Shaping a minibinder around a glutamate and a strand edge

A glutamate sits on a helix of the target, a sporulation/spore germination protein from Cyanobacteriota, offering its acidic side chain to nearby hydrogen bond donors. Beside it runs a beta strand bordered by positive charges. A 65-residue minibinder is modelled across both features. All structures and binding outcomes here are computed estimates, and none has been measured.

Target sequence: MIRGFVLFNLVWFIVSGCRSPEPPSVAVSPSPAVATSKASPKPGGRTITVNIFQLDSQCNKFITSKETIAANQPVTQAIAKTLEKANSESLGVAGYRVKVASRVATVDFRPIPNARRSLLSLANCEQLSLFGSVRRSLTQNPALKIKSVRFTDRGQLIKPR

Starting binder: DRLAEVRRFLRVIRELAAEGDTDPSEIGLSESFRRDRDLFEYLARRESGDDPRAQEFVRRLIAAA

Structure prediction before any mutation:
Amino acid sequence: MIRGFVLFNLVWFIVSGCRSPEPPSVAVSPSPAVATSKASPKPGGRTITVNIFQLDSQCNKFITSKETIAANQPVTQAIAKTLEKANSESLGVAGYRVKVASRVATVDFRPIPNARRSLLSLANCEQLSLFGSVRRSLTQNPALKIKSVRFTDRGQLIKPR
Amino acid sequence: DRLAEVRRFLRVIRELAAEGDTDPSEIGLSESFRRDRDLFEYLARRESGDDPRAQEFVRRLIAAA
């Protein structure tokens, strides 16, 4: 019914192999500046500033950056910023679920379907970047009130290096 | 291919929607999801079909993200 929806829904249609020799790829591919992405951050409430940890390029030490996150879901948001900086999609992570109980954050990773490597088969530096940065970003920011972090992979407890 | 990438991440959303105790505010998704929320919402609704529980979970997840 939405004409733009139908036209952009031809993203699906186009991927299905209807490769017109003159695709209006401009109408399909180049997103008009971020506006099409609806980059609508929801700053709608209070924010806090936290230090987000990232492993340096030589795998030697963690560096920090200050990030502003929504105060109503600060643990989930801190993990989101941390995983963005760790480039977690390239490490096979599609998402996560976090539950906090008694100041323990259980971070349950959800791998990309059909990923060829498990998270524990990542190289040591990749594991430190993924798990170490999340642990530090949660435990080294007092406003988050996290004492320790447990990691699971689709519900199964993992002990990263 | 961007559409194939989006479909891979949609499988994660469907897995999370099938879990009985899931609170959307406890879930984070990768940068690909945040980059194009309208496309994810549209495809998730189509793949949910007429299942109202799946549609409601997707709506709540998008609103929480």

That glutamate is target E89, and binder residues 30 to 32 gather around it. Binder E26, G28 and S30 pair their backbones with target V98, Y96 and A94, while the binder's first helix lies against target A94, R110, I112 and P113. Each variant is made from the best design so far, called the reference, and compared with it.

The first variant changes R to Q at position 46, in the binder's second helix, where the arginine has no lasting contact with the target. For this mutation, predicted binding is steady, and the starting design remains the reference. The pose shifts, but the glutamine finds no regular partner either, which probably explains the indifference.

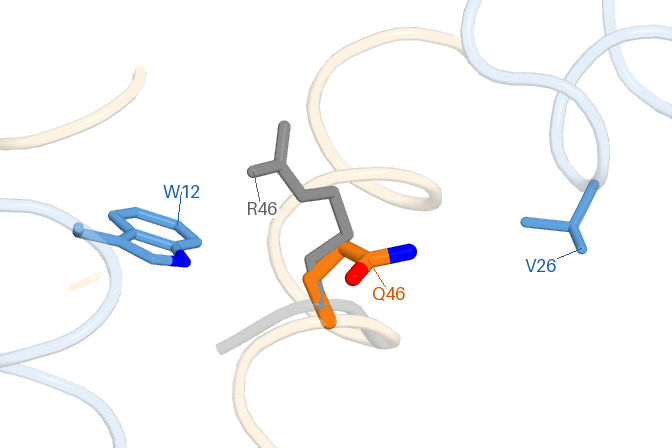
R to Q at position 46, with the old binder overlaid on the new pose, the old side chain gray, the new one orange, and target W12 and V26 blue. In every panel, a dashed line is a polar contact in that particular model; some don't hold up in repeat predictions, and the text doesn't count them.

Next comes G to T at position 28, in the binder's strand, where glycine shares a backbone hydrogen bond with target Y96. On this prediction, the mutation would make binding far weaker, so glycine stays. No reliable bound arrangement emerges. Glycine has only a hydrogen for a side chain, and threonine may be too large to let the strands meet.

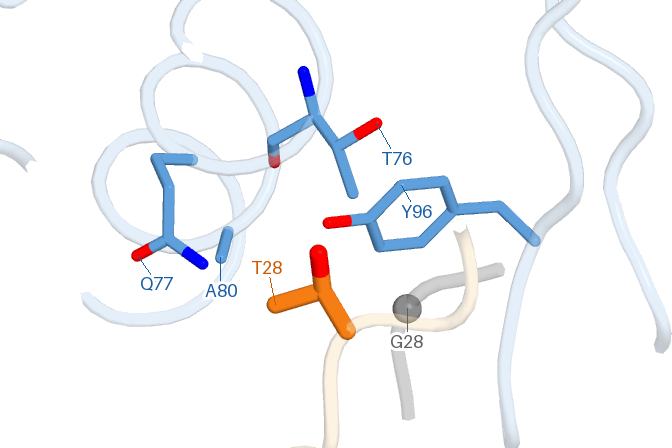
G to T at position 28, placed on the earlier pose near target T76, A80 and Y96.

Binder E26, in the loop before the strand, bonds to the backbone of target V98 and lies against K99 in a salt bridge. Changing E to Q at position 26 has the predicted consequence of strengthened binding, and this variant becomes the reference. Glutamine keeps the backbone bond but gives up the K99 contacts. The contacts do not explain the gain, though exposed salt bridges are often worth little because water competes for both charges.

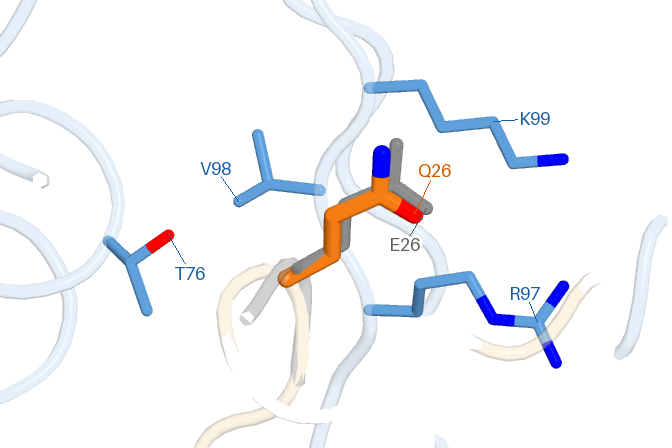
E to Q at position 26, with target R97, V98 and K99.

In the binder's first helix, R11 rests against target P113. For R to E at position 11, modelled binding is about level, and the reference is unchanged. The glutamate only grazes P113. Since the charge can be reversed with so little effect, it probably contributes little here.

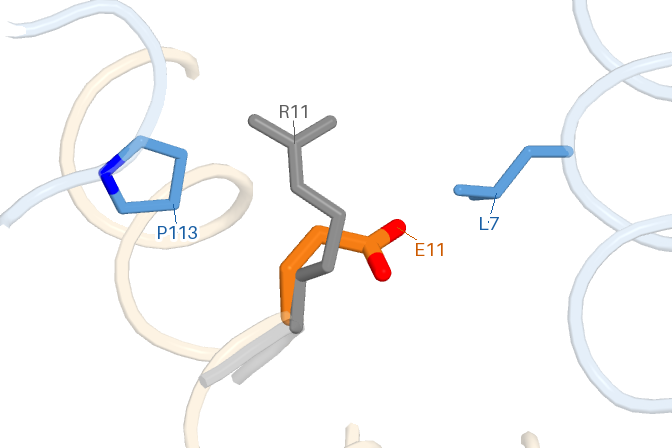
R to E at position 11, with the old binder overlaid on the new pose beside target L7 and P113.

Binder E31 begins the second helix, its backbone hydrogen bonded to target E89. On this prediction, E to Q at position 31 would make binding weaker, and it is not kept. The bond to E89 survives and binder V12 gains contact with target R110, but binder S30 loses its side-chain bond to the backbone of target A94. Acidic residues often stabilize the start of a helix, so E31 may help hold the neighboring loop in shape.

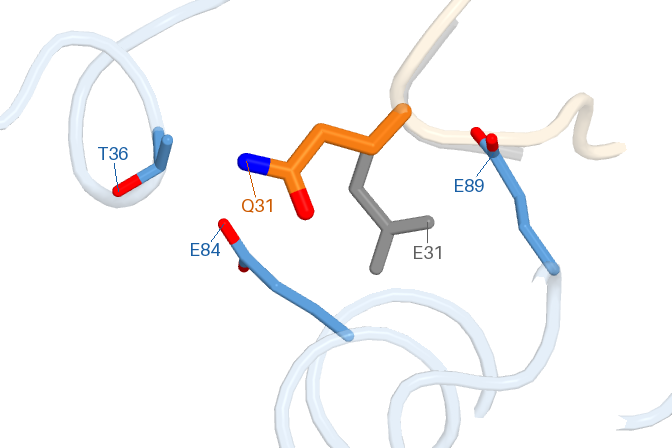
E to Q at position 31, with the old binder overlaid on the new pose near target E84 and E89.

Another variant changes R to Y at position 11, replacing the arginine that leans on target P113. The computed consequence is greatly weakened binding, so arginine remains. The variant cannot be placed on the target with confidence. Glutamate is tolerated here, which points to the rigid, bulky ring as a likelier cause than the lost positive charge.

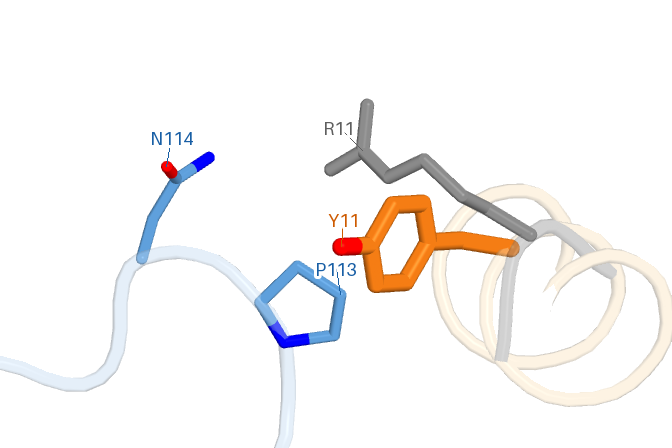
R to Y at position 11, placed on the earlier pose beside target P113 and N114.

Binder S32, in the second helix, hydrogen bonds to target E89 through both backbone and side chain. For S to T at position 32, predicted binding is higher, and the mutation joins Q26 in the reference. Threonine holds E89 in the same way, while binder R11 now sits near the similarly charged target R154. Neither observation explains the gain, but the added methyl group may steady the hydroxyl in a useful orientation.

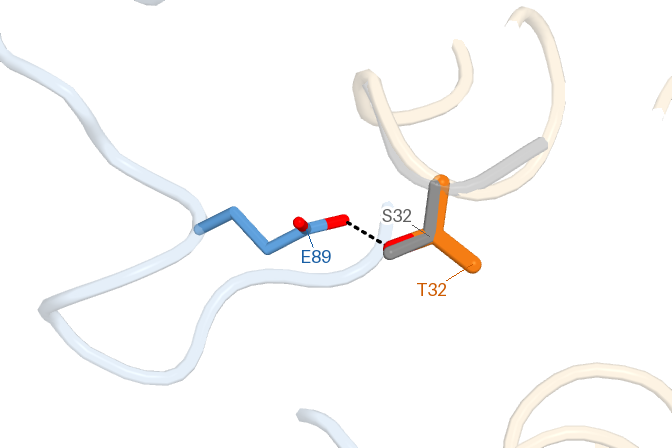
S to T at position 32, with the old binder overlaid on the new pose at target E89.

In the loop after the binder's strand, S30 nestles against target E89 and A94 and hydrogen bonds to both. On this prediction, S to T at position 30 would make binding much weaker, so serine is retained. Threonine keeps the bonds to A94 and touches target V93, but lets go of E89, as does binder F9. Binder E31 also ends up near the acidic target E84. Although binder V12 gains contact with target R110 and the R154 repulsion eases, the extra methyl seems to spoil the fit around E89.

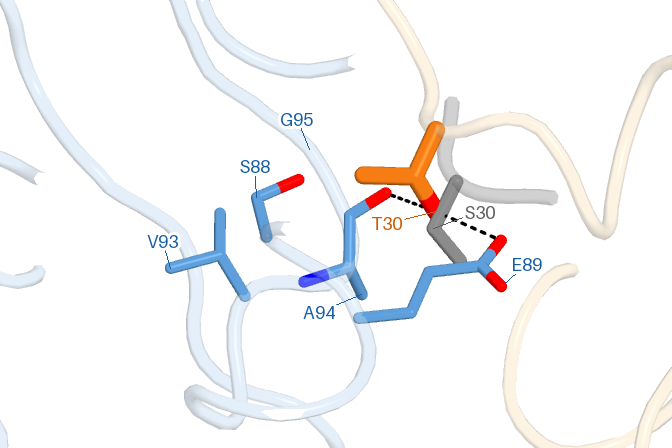
S to T at position 30, with target E89, V93 and A94.

The strand residue I27 lies against target R97. Changing I to L at position 27 is expected to weaken binding sharply, and the reference stands. No convincing complex forms in the model. The two side chains are the same size, but isoleucine branches next to the backbone, a shape that favors strands and may be needed to keep this one extended.

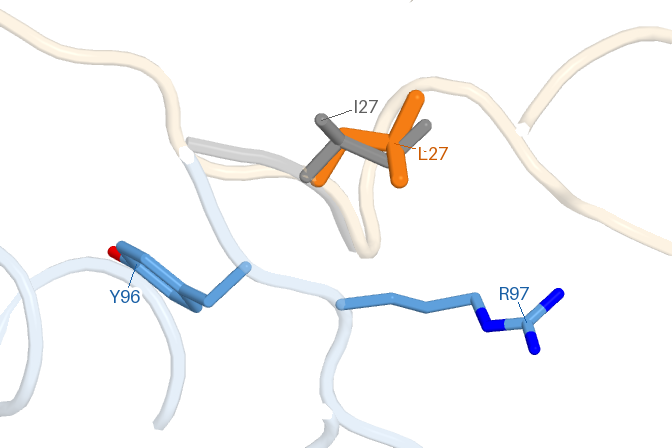
I to L at position 27, with target Y96 and R97.

With S to L at position 30, a hydrocarbon side chain replaces the serine that bonds to target E89 and A94. For this mutation, computed binding is far lower, and it is dropped. The binder has no dependable pose. Taken with the threonine result, this suggests a tight space suited to a small hydrogen bond donor.

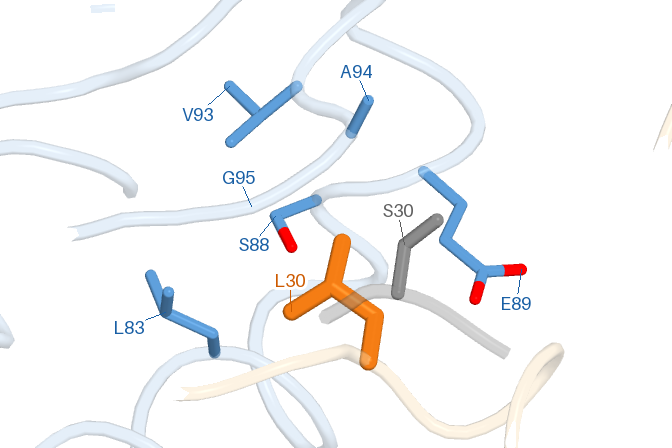
S to L at position 30, with target L83, E89, V93 and A94.

Binder V12, on the first helix, fits against target A94 and P113. On this prediction, V to I at position 12 would make binding far weaker, so valine stays. The model gives no trustworthy placement. Isoleucine is only one carbon larger, but in a closely fitted spot that could be enough to lift the helix away.

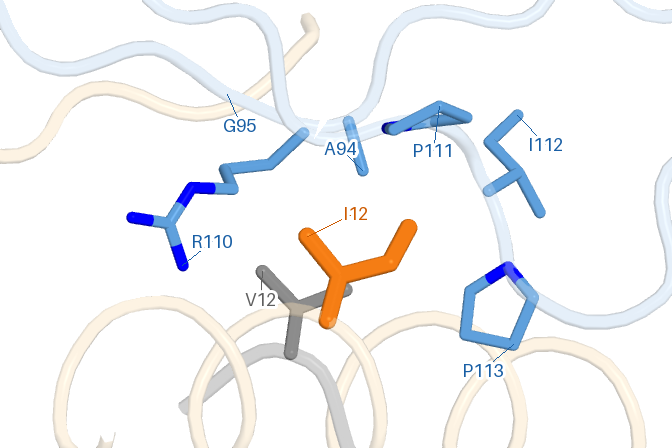
V to I at position 12, placed on the earlier pose among target A94, R110 and P113.

Binder P24 sits in the loop leading to the strand and makes no consistent target contact. The predicted consequence of P to I at position 24 is strengthened binding, and the reference now carries I24, Q26 and T32. Isoleucine has no regular target partner either, but binder V12 gains contact with target R110, and binder R11 is no longer close to target R154. The benefit is probably indirect, with the loop settling differently once proline's ring stops constraining it.

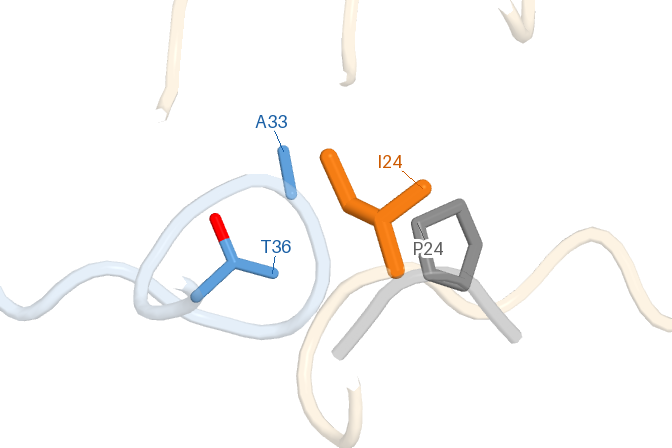
P to I at position 24, with target A33 and T36.

Back in the strand, G to I at position 28 replaces the glycine paired with target Y96. For this mutation, modelled binding is much lower, and glycine is kept. No credible pose is found. Isoleucine normally suits strands well, so lack of room is the more plausible problem.

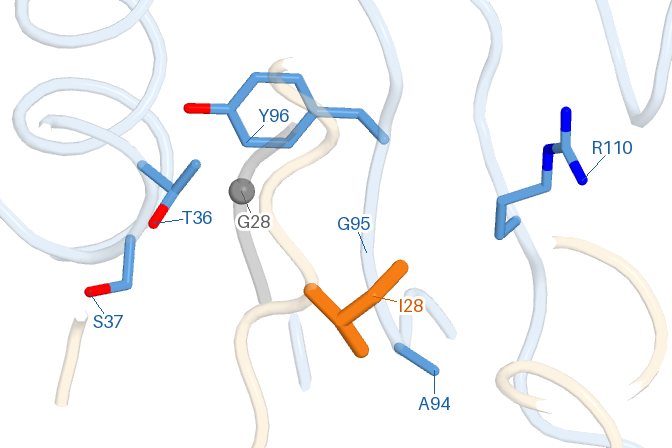
G to I at position 28, placed on the earlier pose near target G95, Y96 and R110.

On the binder's third helix, R60 has no persistent contact with the target. On this prediction, R to K at position 60 would leave binding essentially no different, and the reference keeps arginine. Lysine also stays out of the interface, so swapping one positive residue for another presumably changes little.

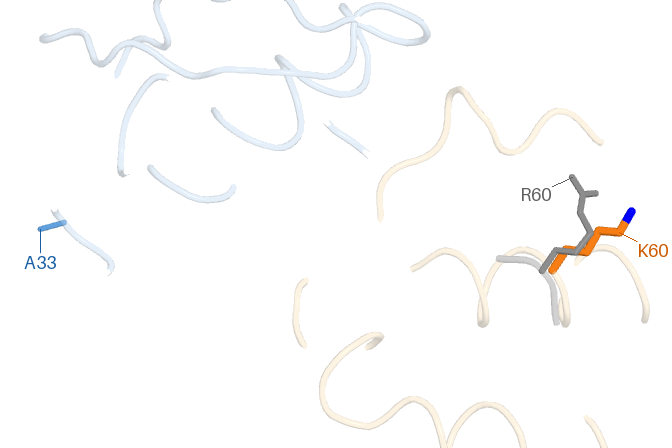
R to K at position 60, with target A33.

In the current reference, binder R11 just brushes target N114. The expected consequence of R to K at position 11 is preserved binding, and the mutation is not carried forward. Lysine makes only glancing contact with target P113. This position appears to accept flexible side chains of either charge, though not tyrosine's ring.

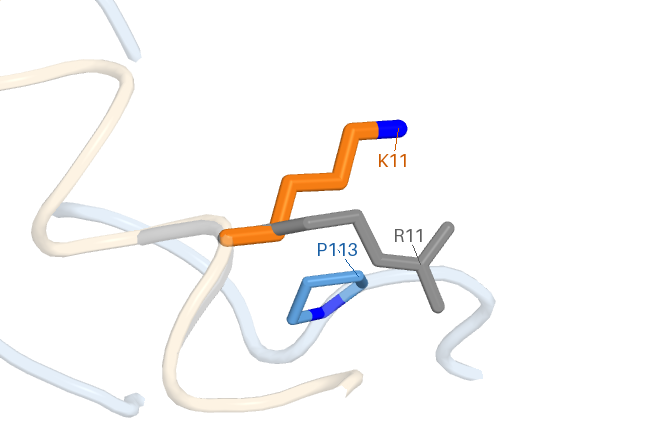
R to K at position 11, with the old binder overlaid on the new pose beside target P113.

Changing G to Y at position 28 puts an aromatic residue where the binder's backbone bonds to target Y96. For this variant, predicted binding is far lower, and the reference holds. Its position on the target is again uncertain. Threonine, isoleucine and tyrosine differ widely yet fare alike, suggesting that the pairing depends on glycine's small size or backbone freedom.

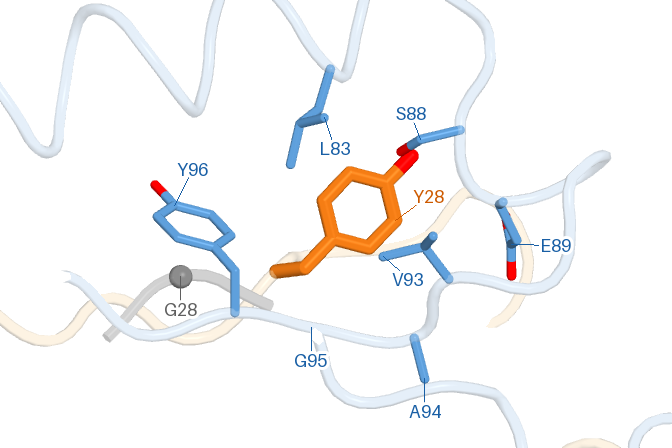
G to Y at position 28, with target L83, E89, V93 and Y96.

Binder Q26 now rests on target V98 as well as bonding to its backbone. On this prediction, Q to Y at position 26 would make binding much weaker, so glutamine remains. No well-defined complex results. Glutamate and glutamine both support the backbone pairing, and a broad, stiff ring may not fit where those slimmer side chains do.

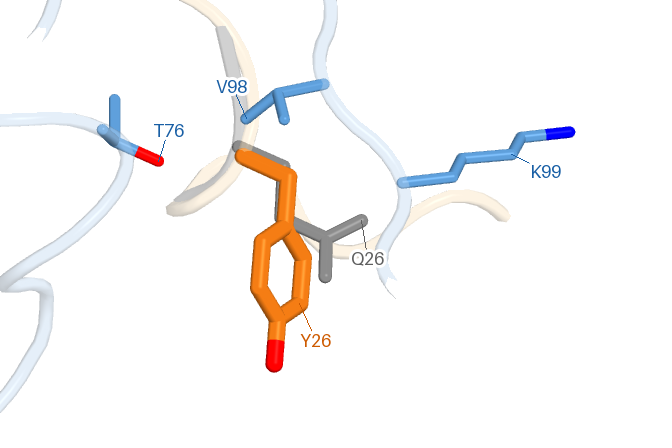
Q to Y at position 26, with target T76, V98 and K99.

The mutation E to R at position 31 reverses the charge of a residue whose backbone bonds to target E89. The computed consequence is weakened binding, and glutamate stays. Arginine keeps that bond and adds a salt bridge to E89, while binder R34 forms one with target E84. However, binder F9 loses its packing against E89, T32 its backbone bond to E89, and S30 its side-chain bond to target A94. Glutamine here costs that same S30 bond, so E31 may support a local geometry worth more than the new charge pairs.

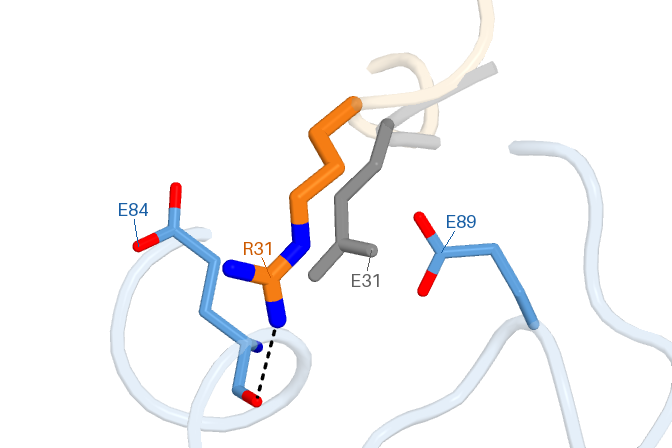
E to R at position 31, with target E84 and E89.

Binder V12 now touches target A94, R110 and P113. For V to A at position 12, predicted binding is far lower, and valine is retained. The model cannot settle on a bound pose. Alanine probably leaves a gap where isoleucine would crowd, making valine the best fit of the three.

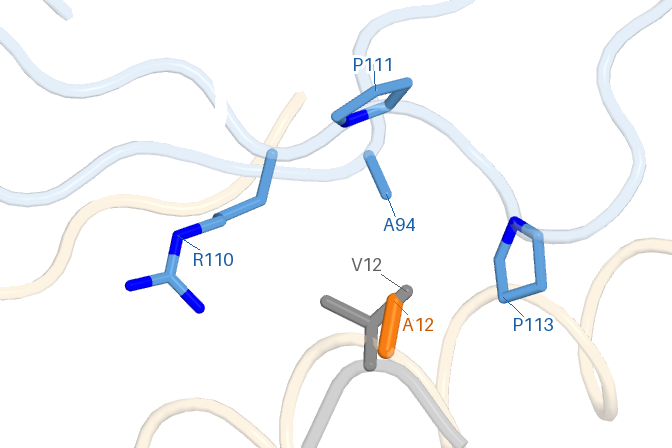
V to A at position 12, with target A94, R110, P111 and P113.

The best design overall combines P to I at position 24, E to Q at position 26 and S to T at position 32. It is predicted to bind far better than the starting design, and its interface is modelled with confidence.

Final binder: DRLAEVRRFLRVIRELAAEGDTDISQIGLSETFRRDRDLFEYLARRESGDDPRAQEFVRRLIAAA

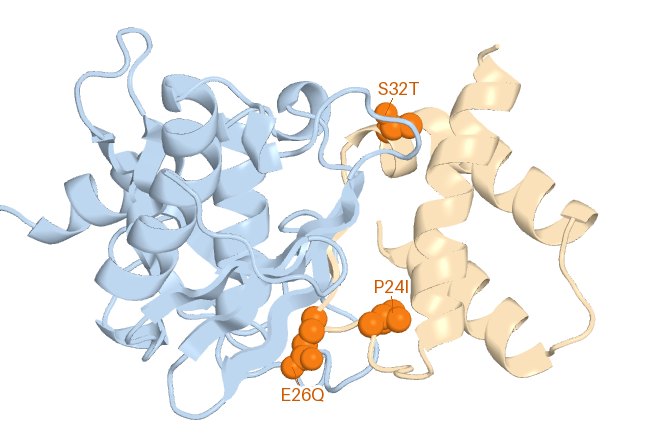
The whole final complex, with the target pale blue, the binder pale orange and the side chains that differ from the start as orange spheres.

The predictions favor a binder that pairs its backbone with target A94, Y96 and V98 and surrounds target E89 with hydrogen bond donors. Along the binder, that means glutamine at 26, isoleucine at 27 and glycine at 28, followed by a small serine at 30, an acidic residue at 31 and threonine at 32. Isoleucine is preferred to proline at 24, apparently for its effect on the loop. On the first helix, valine at 12 suits the patch formed by target A94, R110 and P113. Binder R8, F9, L16 and F33 add packing, and binder E19 and D21 meet the positive cluster of target R97, K99 and R110, although no variant tests these positions.

The changes to avoid, on these predictions, are added bulk at 28 or 30, a different size at 12, leucine's branching at 27, tyrosine at 11 or 26, and loss of the negative charge at 31. Close fit and backbone hydrogen bonds appear to matter more at this site than an extra salt bridge.